Student: What does the starting design look like on its target, a YqcC-like domain-containing protein from Pseudoalteromonas?

Target: MSKNTQVNELLRRLTRVLIDAQLWLLTPIEPKKLLSSEPFFCDTLQFEQWLQFVFIPKLQQLLDARSPLPTKVSIAPMAEVHFSDHACFLSLHTVLSELDDTLSGGKAC

Starting minibinder: SEEEEEEIERRVRKALIKRVRKALIRRARRSLRRRRRNRRRYRRRIRRLLRKLLKHRKSFVSLYLIFNQ

Folding the sequences together gives this model.
């Protein structure tokens, strides 16, 4: 399976995990919250909102454009900090760890 | 430049501290068991969680540069 195909599948799994955990917002986010200049939009977005409105859309944009995907990323530690006591943690951390591995040059096959 | 790199790392570190603080508030609300805040224990928790994230500081710098455009 290609890296782009694996990332596409992992983004779908990430979305399902967020929906099942009731962390996915069904309403539009206030546009000015997306104008943050702070790292990870830490002043306007919760971690899962950053995933939903910034991280996933940007990766999807790169996949659709066949642009280079980021490397050397590690997002799973943030899930541990925010969600280690949440029922969704195992599912969320697993999909983010697989995404980290795939983006950082893990085994493609 | 060296000055730009130091500023970027400073902003990322500050953001990680904010994330840890927000995470502890949310976890306390989920628990319902935490009614009283112990300042010494709270500071130890922040340091512990921040240390976990700082193992990956270069990754968070990369995430900042890539996703905040």
């Amino acid at each position: 399976m290609s890296k782009n195909t694996q990332v596409n599948e992992l983004l779908r799994r990430l979305t399902r995990v967020l929906i099942d955990a009731q962390l996915w917002l069904l309403t539009p986010i206030e546009p000015k919250k997306l104008l943050s200049s702070e790292p990870f939009f830490c002043d306007t977005l919760q971690f899962e909102q950053w995933l939903q409105f910034v991280f996933i859309p940007k990766l999807q944009q790169l996949l659709d454009a066949r642009s280079p995907l980021p490397t050397k990323v590690s997002i799973a530690p943030m899930a541990e900090v925010h969600f280690s006591d949440h029922a969704c943690f195992l599912s969320l951390h697993t999909v983010l760890s697989e995404l980290d591995d795939t983006l950082s040059g893990g085994k493609a096959c | 430049s060296e000055e730009e790199e130091e500023e970027i790392e400073r902003r990322v570190r500050k953001a990680l501290i904010k994330r840890v603080r927000k995470a502890l508030i949310r976890r306390a609300r989920r628990s319902l068991r935490r009614r009283r805040r112990n300042r010494r224990r709270y500071r130890r928790r922040i340091r512990r969680l921040l240390r976990k994230l700082l193992k990956h500081r270069k990754s968070f710098v990369s995430l900042y540069l890539i996703f905040n455009q």

Tutor: Every structure and outcome here is predicted, not measured. The binder lays two helices across the target. The first runs from the target's P39–C42 loop toward V81, H82 and D85. The second crosses target P77, M78 and F40 and reaches a hydrophobic patch around F55 and P70. Mutations always refer to the binder, and the partners they touch belong to the target. Each candidate is compared with the incumbent, the best design so far.

Student: What does R19→Y/K22→S/L63→W do? R19 hydrogen-bonds to the target backbone at F40 and L45, K22 does so at C42, and L63 rests against F40, V73 and I75.

Tutor: Predicted binding is greatly reduced. Y19 turns to target M78 and H82, S22 makes little contact, and W63 reaches F55 and P70. The first helix loses those backbone bonds and its packing against F40, which may explain the drop.

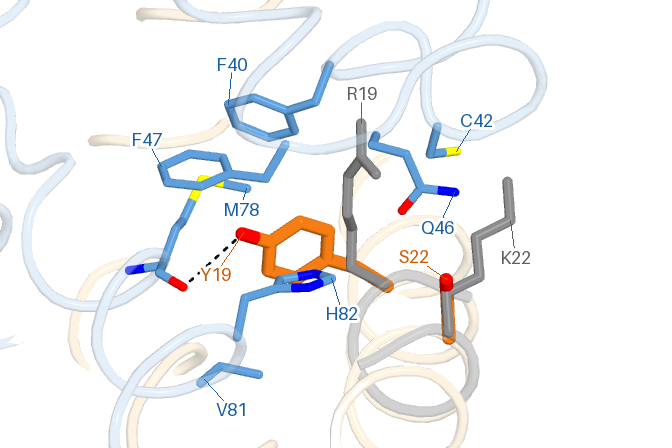
R19→Y/K22→S near target F40, C42 and H82, with old side chains gray, new ones orange and target residues blue. These views use one predicted model apiece and draw its polar contacts as dashes; only those that persist from model to model count as bonds in the text.

Student: And R26→V/S59→M/N68→R? R26 forms a salt bridge with target E48, while S59 bonds to the backbone at S74, and N68 at E38 and F40.

Tutor: It comes out behind in the prediction. M59 lies along target K72 to S74, but V26 only grazes Q46 and R68 finds no lasting partner. Giving up polar contacts at all three sites is the likely cost.

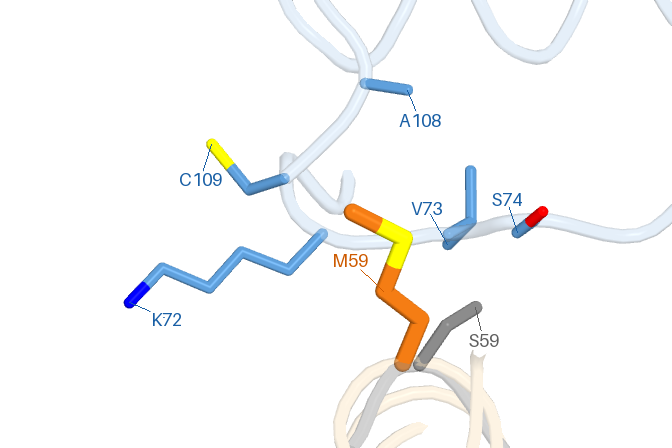
S59→M beside target K72, V73 and S74.

Student: How about R26→Q/R27→K/I66→F? R26 engages target Q46 and E48, R27 holds D85 and the V81 backbone, and I66 touches P70.

Tutor: Predicted binding is improved, and this becomes the incumbent. Q26 hydrogen-bonds to target E48 and H82, K27 adds a bond to S84, and F66 spreads over K58, L62, L69 and P70. The larger ring plausibly buries more hydrophobic surface, though the three mutations' effects cannot be separated.

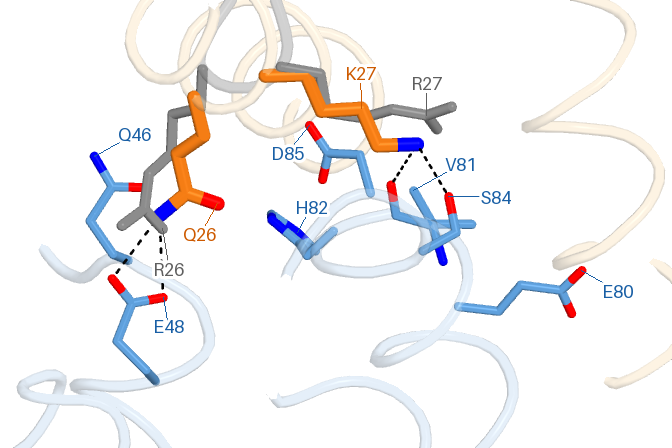
R26→Q/R27→K with target Q46, E48, H82 and S84.

Student: What of K18→M/R19→M/K27→R? K18 touches target C42, R19 bonds to the F40 and L45 backbone, and K27 to V81 and S84.

Tutor: Predicted binding is essentially unchanged, so the incumbent stays. M18 still meets target C42, M19 settles among F40, F47, M78 and H82, and R27 lacks the S84 bond. New packing may offset lost hydrogen bonds.

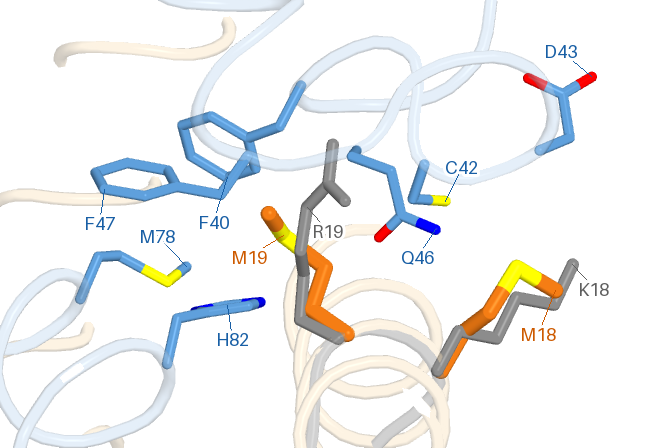
K18→M/R19→M near target F40, C42, M78 and H82.

Student: And R19→M/F60→Y? Besides its backbone bonds, R19 touches target C42, Q46 and M78, while F60 lies against F40 and M78.

Tutor: This pair comes out ahead in the prediction and is carried forward. M19 nestles against target F40, M78 and H82, with its backbone bonding to H82. Y60 keeps the ring's contacts and adds a hydrogen bond to the S74 backbone. Flexible methionine seems suited to this largely nonpolar site, and tyrosine's hydroxyl finds a partner, but either could supply the gain.

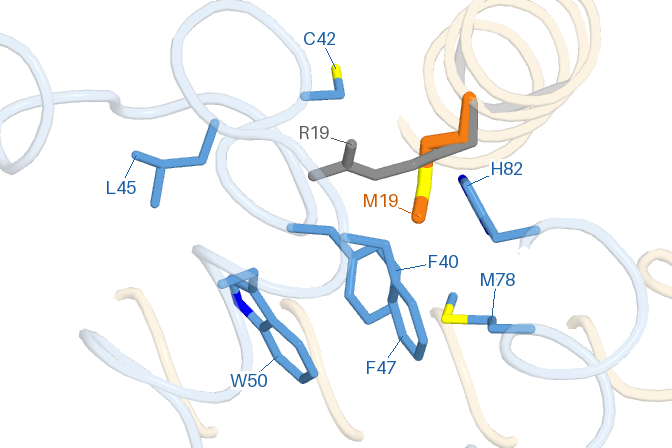
R19→M among target F40, M78 and H82.

Student: What happens with K58→P/Y64→F? The binder's K58 has no stable partner, and Y64 leans on target P39.

Tutor: The prediction is about level, and neither is kept. P58 brushes target K72, and F64 touches E38 and P39. Proline often disrupts helices, yet appears tolerated here.

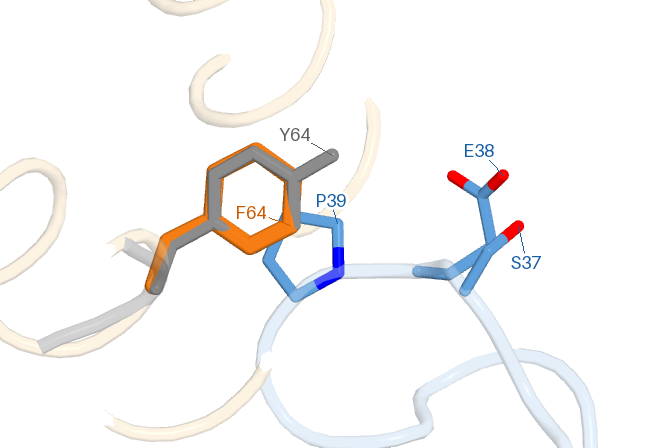
Y64→F beside target S37, E38 and P39.

Student: Consider K27→T/S59→Y/Y60→I. K27 bonds to target V81 and S84, S59 skims K72 to S74, and Y60 contacts F40, S74 and M78.

Tutor: Predicted affinity is much lower. Y59 packs more closely, but T27 hardly reaches target D85 and I60 retains only F40. The shorter side chains probably cannot span the distance to their former partners.

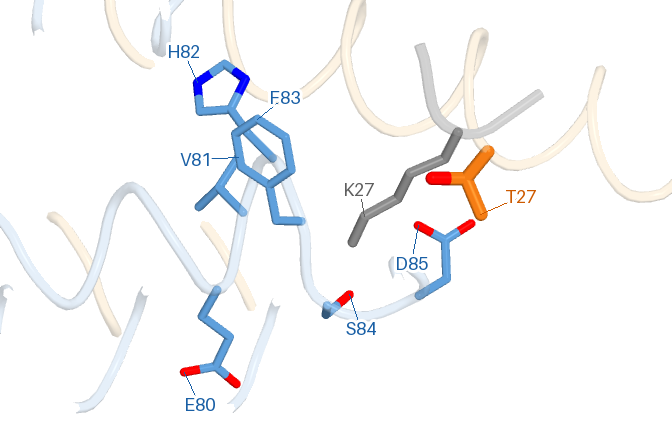
K27→T near target V81, S84 and D85.

Student: How does M19→W/Q26→R/H56→R fare? M19 sits against target F40, M78 and H82, Q26 bonds to E48, and H56 contacts S74 and P77.

Tutor: It is computed to be strongly unfavorable. R26 regains its salt bridge to target E48, but W19 trades F40 for C42 and F47, and R56 leaves P77. Binder L63 also loses F40, so tryptophan's bulk may be disturbing the shared packing there.

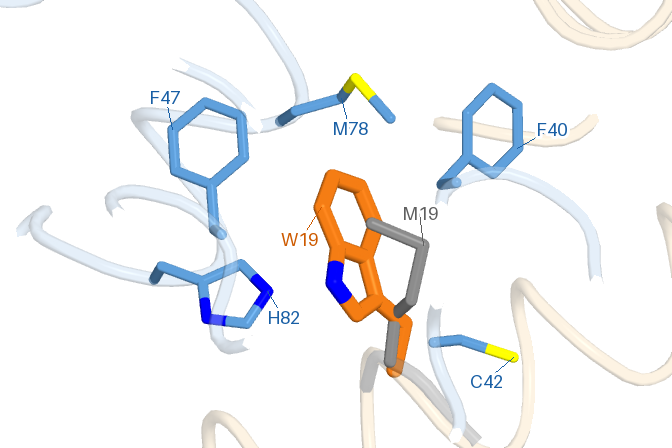
M19→W among target F40, F47, M78 and H82.

Student: And K22→M/K27→I/Y60→L? All three old residues hydrogen-bond to the target backbone: K22 at C42 and L45, K27 at V81, Y60 at S74.

Tutor: Predicted binding is reduced. M22 has no persistent contact, I27 touches only target D85, and L60 only F40. These nonpolar side chains cannot donate the old hydrogen bonds, a likely reason for the decline.

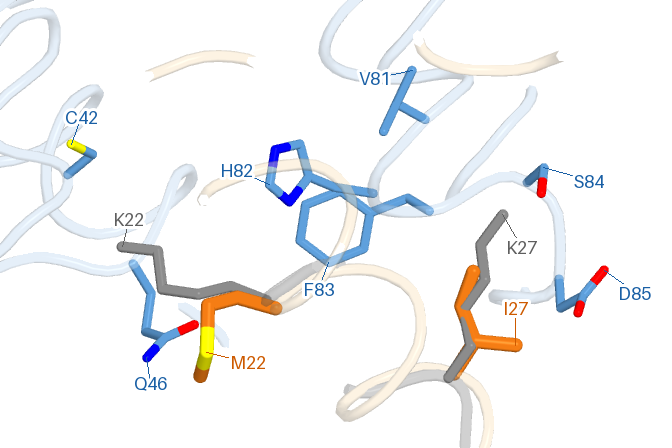
K22→M/K27→I near target C42, V81 and D85.

Student: What about K18→V/Y64→F, where the old residues touch target C42 and P39 respectively?

Tutor: There is no clear change in predicted affinity. V18 keeps target C42, and F64 covers E38 and P39. Neither the lysine's charge nor this tyrosine's hydroxyl seems essential.

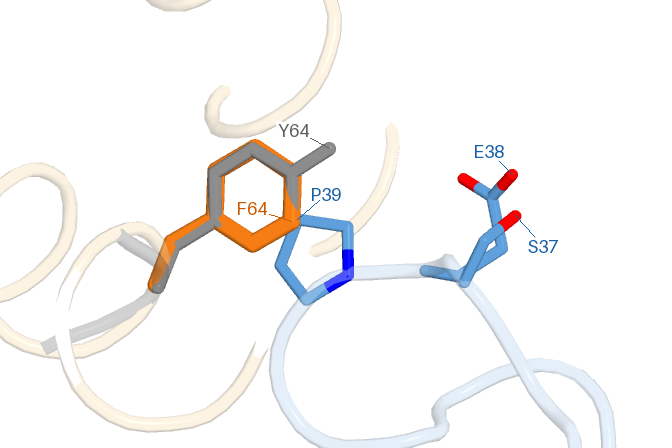
Y64→F with target S37, E38 and P39.

Student: Take K18→L/A23→Q. K18 meets target C42, and A23 faces V81 and H82.

Tutor: That candidate falls far behind in the prediction. L18 loses target C42, as do binder A15 and K22, while Q23 still touches V81 and H82. Since position 18 accepts valine, I suspect glutamine crowds a spot sized for alanine and shifts the helix.

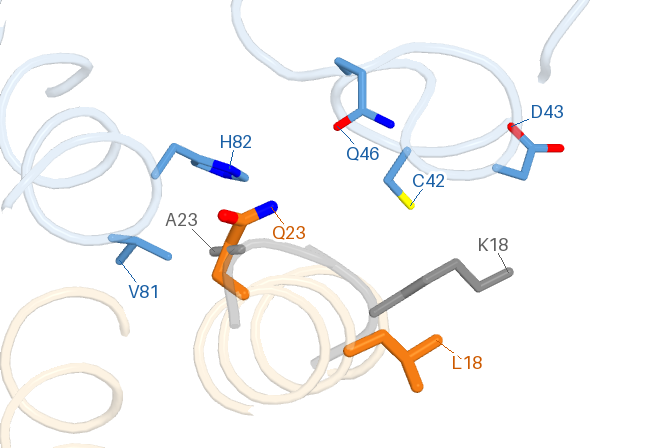
K18→L/A23→Q near target C42, V81 and H82.

Student: What follows from L49→N/Y64→F? L49 rests on target V81, and Y64 on P39.

Tutor: The pair is computed to be about neutral. N49 still reaches target V81, and F64 again meets E38 and P39. Position 49 apparently does not require a hydrophobic side chain.

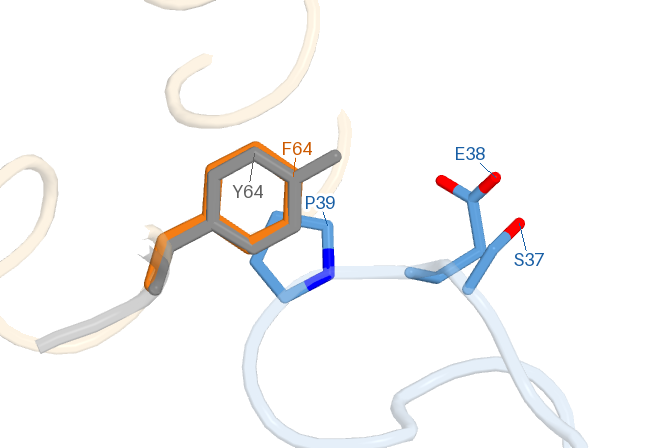
Y64→F alongside target S37, E38 and P39.

Student: And S62→A/N68→E? S62 touches target K72, and in the incumbent N68 bonds to the S37 backbone.

Tutor: Predicted binding holds steady. A62 keeps target K72, while E68 lies against P39 and F41 and bonds to the F40 backbone. The binder's tail may simply exchange one hold on this loop for another.

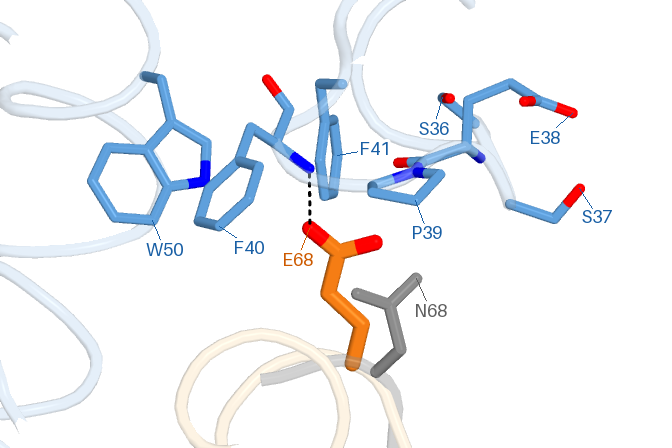
N68→E near target S37, P39, F40 and F41.

Student: How does K18→A/Y64→F compare? The old partners are again target C42 and P39.

Tutor: It roughly ties with the incumbent in the prediction. A18 scarcely reaches target C42, and F64 stays on P39. This suggests the contact from position 18 contributes little.

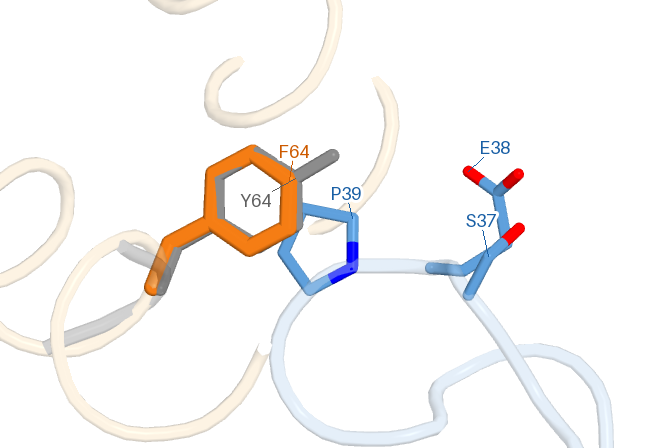
Y64→F next to target S37, E38 and P39.

Student: What about K27→M/Y60→D/L63→E? K27 bonds to target V81 and S84, Y60 covers F40 and M78, and L63 meets F40, V73 and I75.

Tutor: Predicted binding is sharply reduced. The binder has no reliable placement, so new contacts cannot be described. Burying two carboxylates against a hydrophobic surface would be costly, which is one plausible explanation.

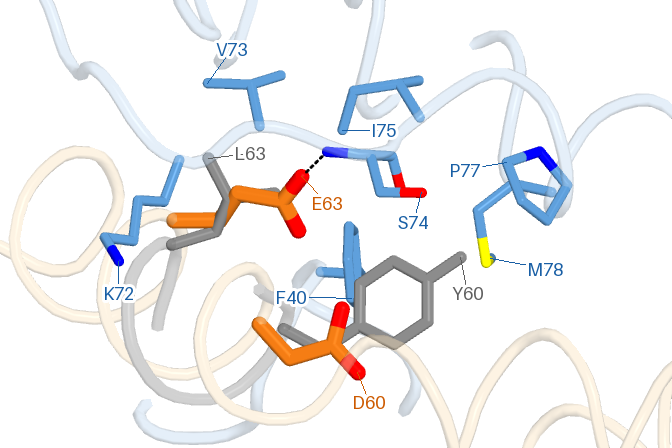
Y60→D/L63→E with target F40, V73, I75 and M78.

Student: And M19→K/K27→R/Y60→F? M19 contacts target F40, M78 and H82, while K27 bonds to S84 and Y60 to S74.

Tutor: Here predicted affinity is far lower. K19 moves to target C42 and the L45 backbone, abandoning methionine's partners. R27 and F60 keep much of their packing but lose the S84 and S74 bonds. Charge alone is an unlikely explanation, since arginine serves at 19 in earlier incumbents; the losses may add up.

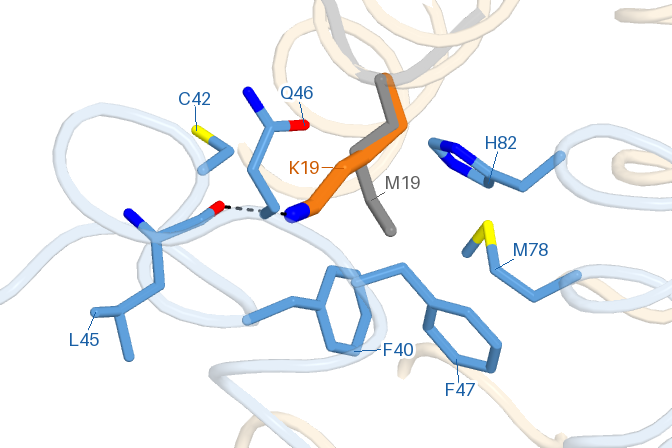
M19→K near target C42, L45, M78 and H82.

Student: What does L63→F/Y64→I give? L63 lies against target F40, V73 and I75, and Y64 against P39.

Tutor: Predicted binding is about the same. F63 gains target W50, F55 and P70 but leaves I75, and I64 touches P39 and F40. Binder H56 loses its bond to S74, perhaps cancelling any benefit from the broader packing.

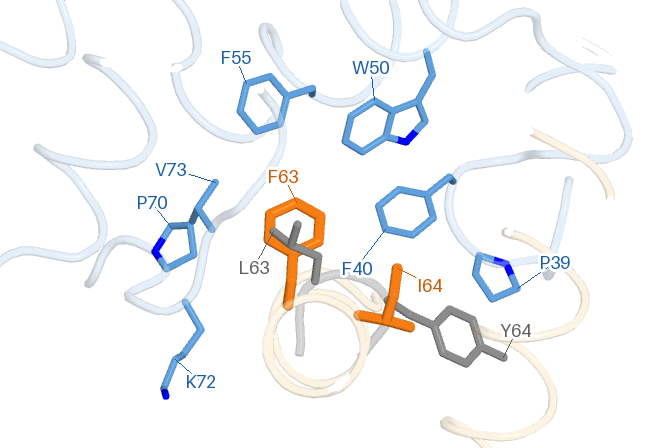
L63→F/Y64→I among target P39, F40, W50 and F55.

Student: How about V12→F/Y64→F? Both old residues touch target P39.

Tutor: It comes out far behind in the prediction. Both rings still meet P39, but binder A15 and K18 lose target C42, and M19 loses its bond to H82. Because Y64→F appears in several neutral candidates, F12 is the likely cause, perhaps levering the first helix away.

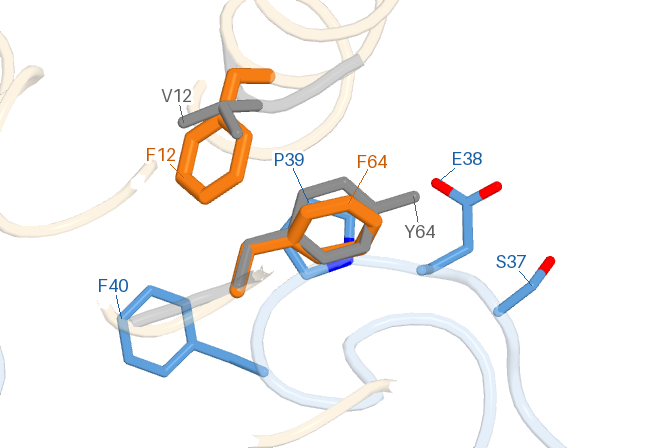
V12→F/Y64→F beside target E38, P39 and F40.

Student: And M19→Y/A23→Q/Y60→R? M19 and Y60 share target F40 and M78, while A23 sits against V81 and H82.

Tutor: The combination is computed to be highly unfavorable, with no dependable bound arrangement to interpret. Crowding at 19 and 23, or a charge at 60, could be responsible.

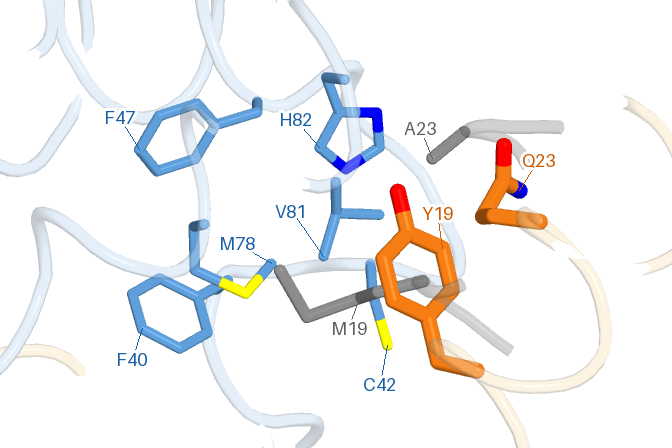
M19→Y/A23→Q with target F40, M78, V81 and H82.

Student: Which design is best overall?

Tutor: The one carrying R19→M/R26→Q/R27→K/F60→Y/I66→F. Its predicted binding is greatly improved over the start, and its interface is modelled with confidence.

Final sequence: SEEEEEEIERRVRKALIKMVRKALIQKARRSLRRRRRNRRRYRRRIRRLLRKLLKHRKSYVSLYLFFNQ

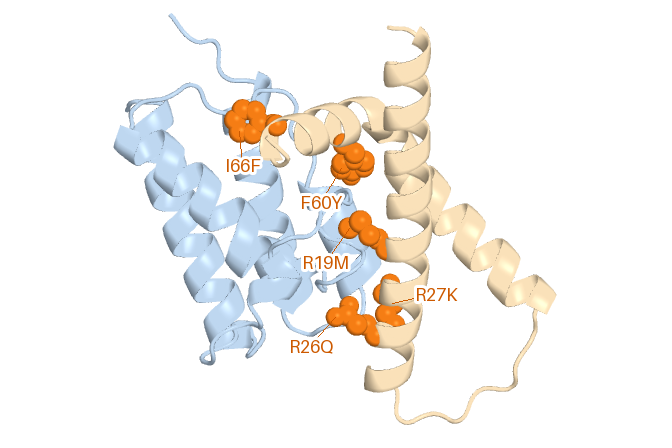
The final complex, with the target pale blue, the binder pale orange and side chains that differ from the start as orange spheres.

Student: So what does this target want from a binder?

Tutor: The predictions favor a hydrophobic center with hydrogen bonds around it. On the binder, that means methionine at 19 and tyrosine at 60 against target F40 and M78, leucine or phenylalanine at 63, and phenylalanine at 66 by target L62 and P70. Around these, binder K22, K27 and Y60 bond to the target backbone, and Q26 to target E48. Since the mutations come in groups, these individual preferences are inferences.

Binder positions 18, 49, 62 and 64 appear more forgiving. The predictions favor keeping 12 and 23 small, and avoiding large rings at 19, charges at 60 and 63, and replacements at 22, 27 and 60 that give up their hydrogen bonds.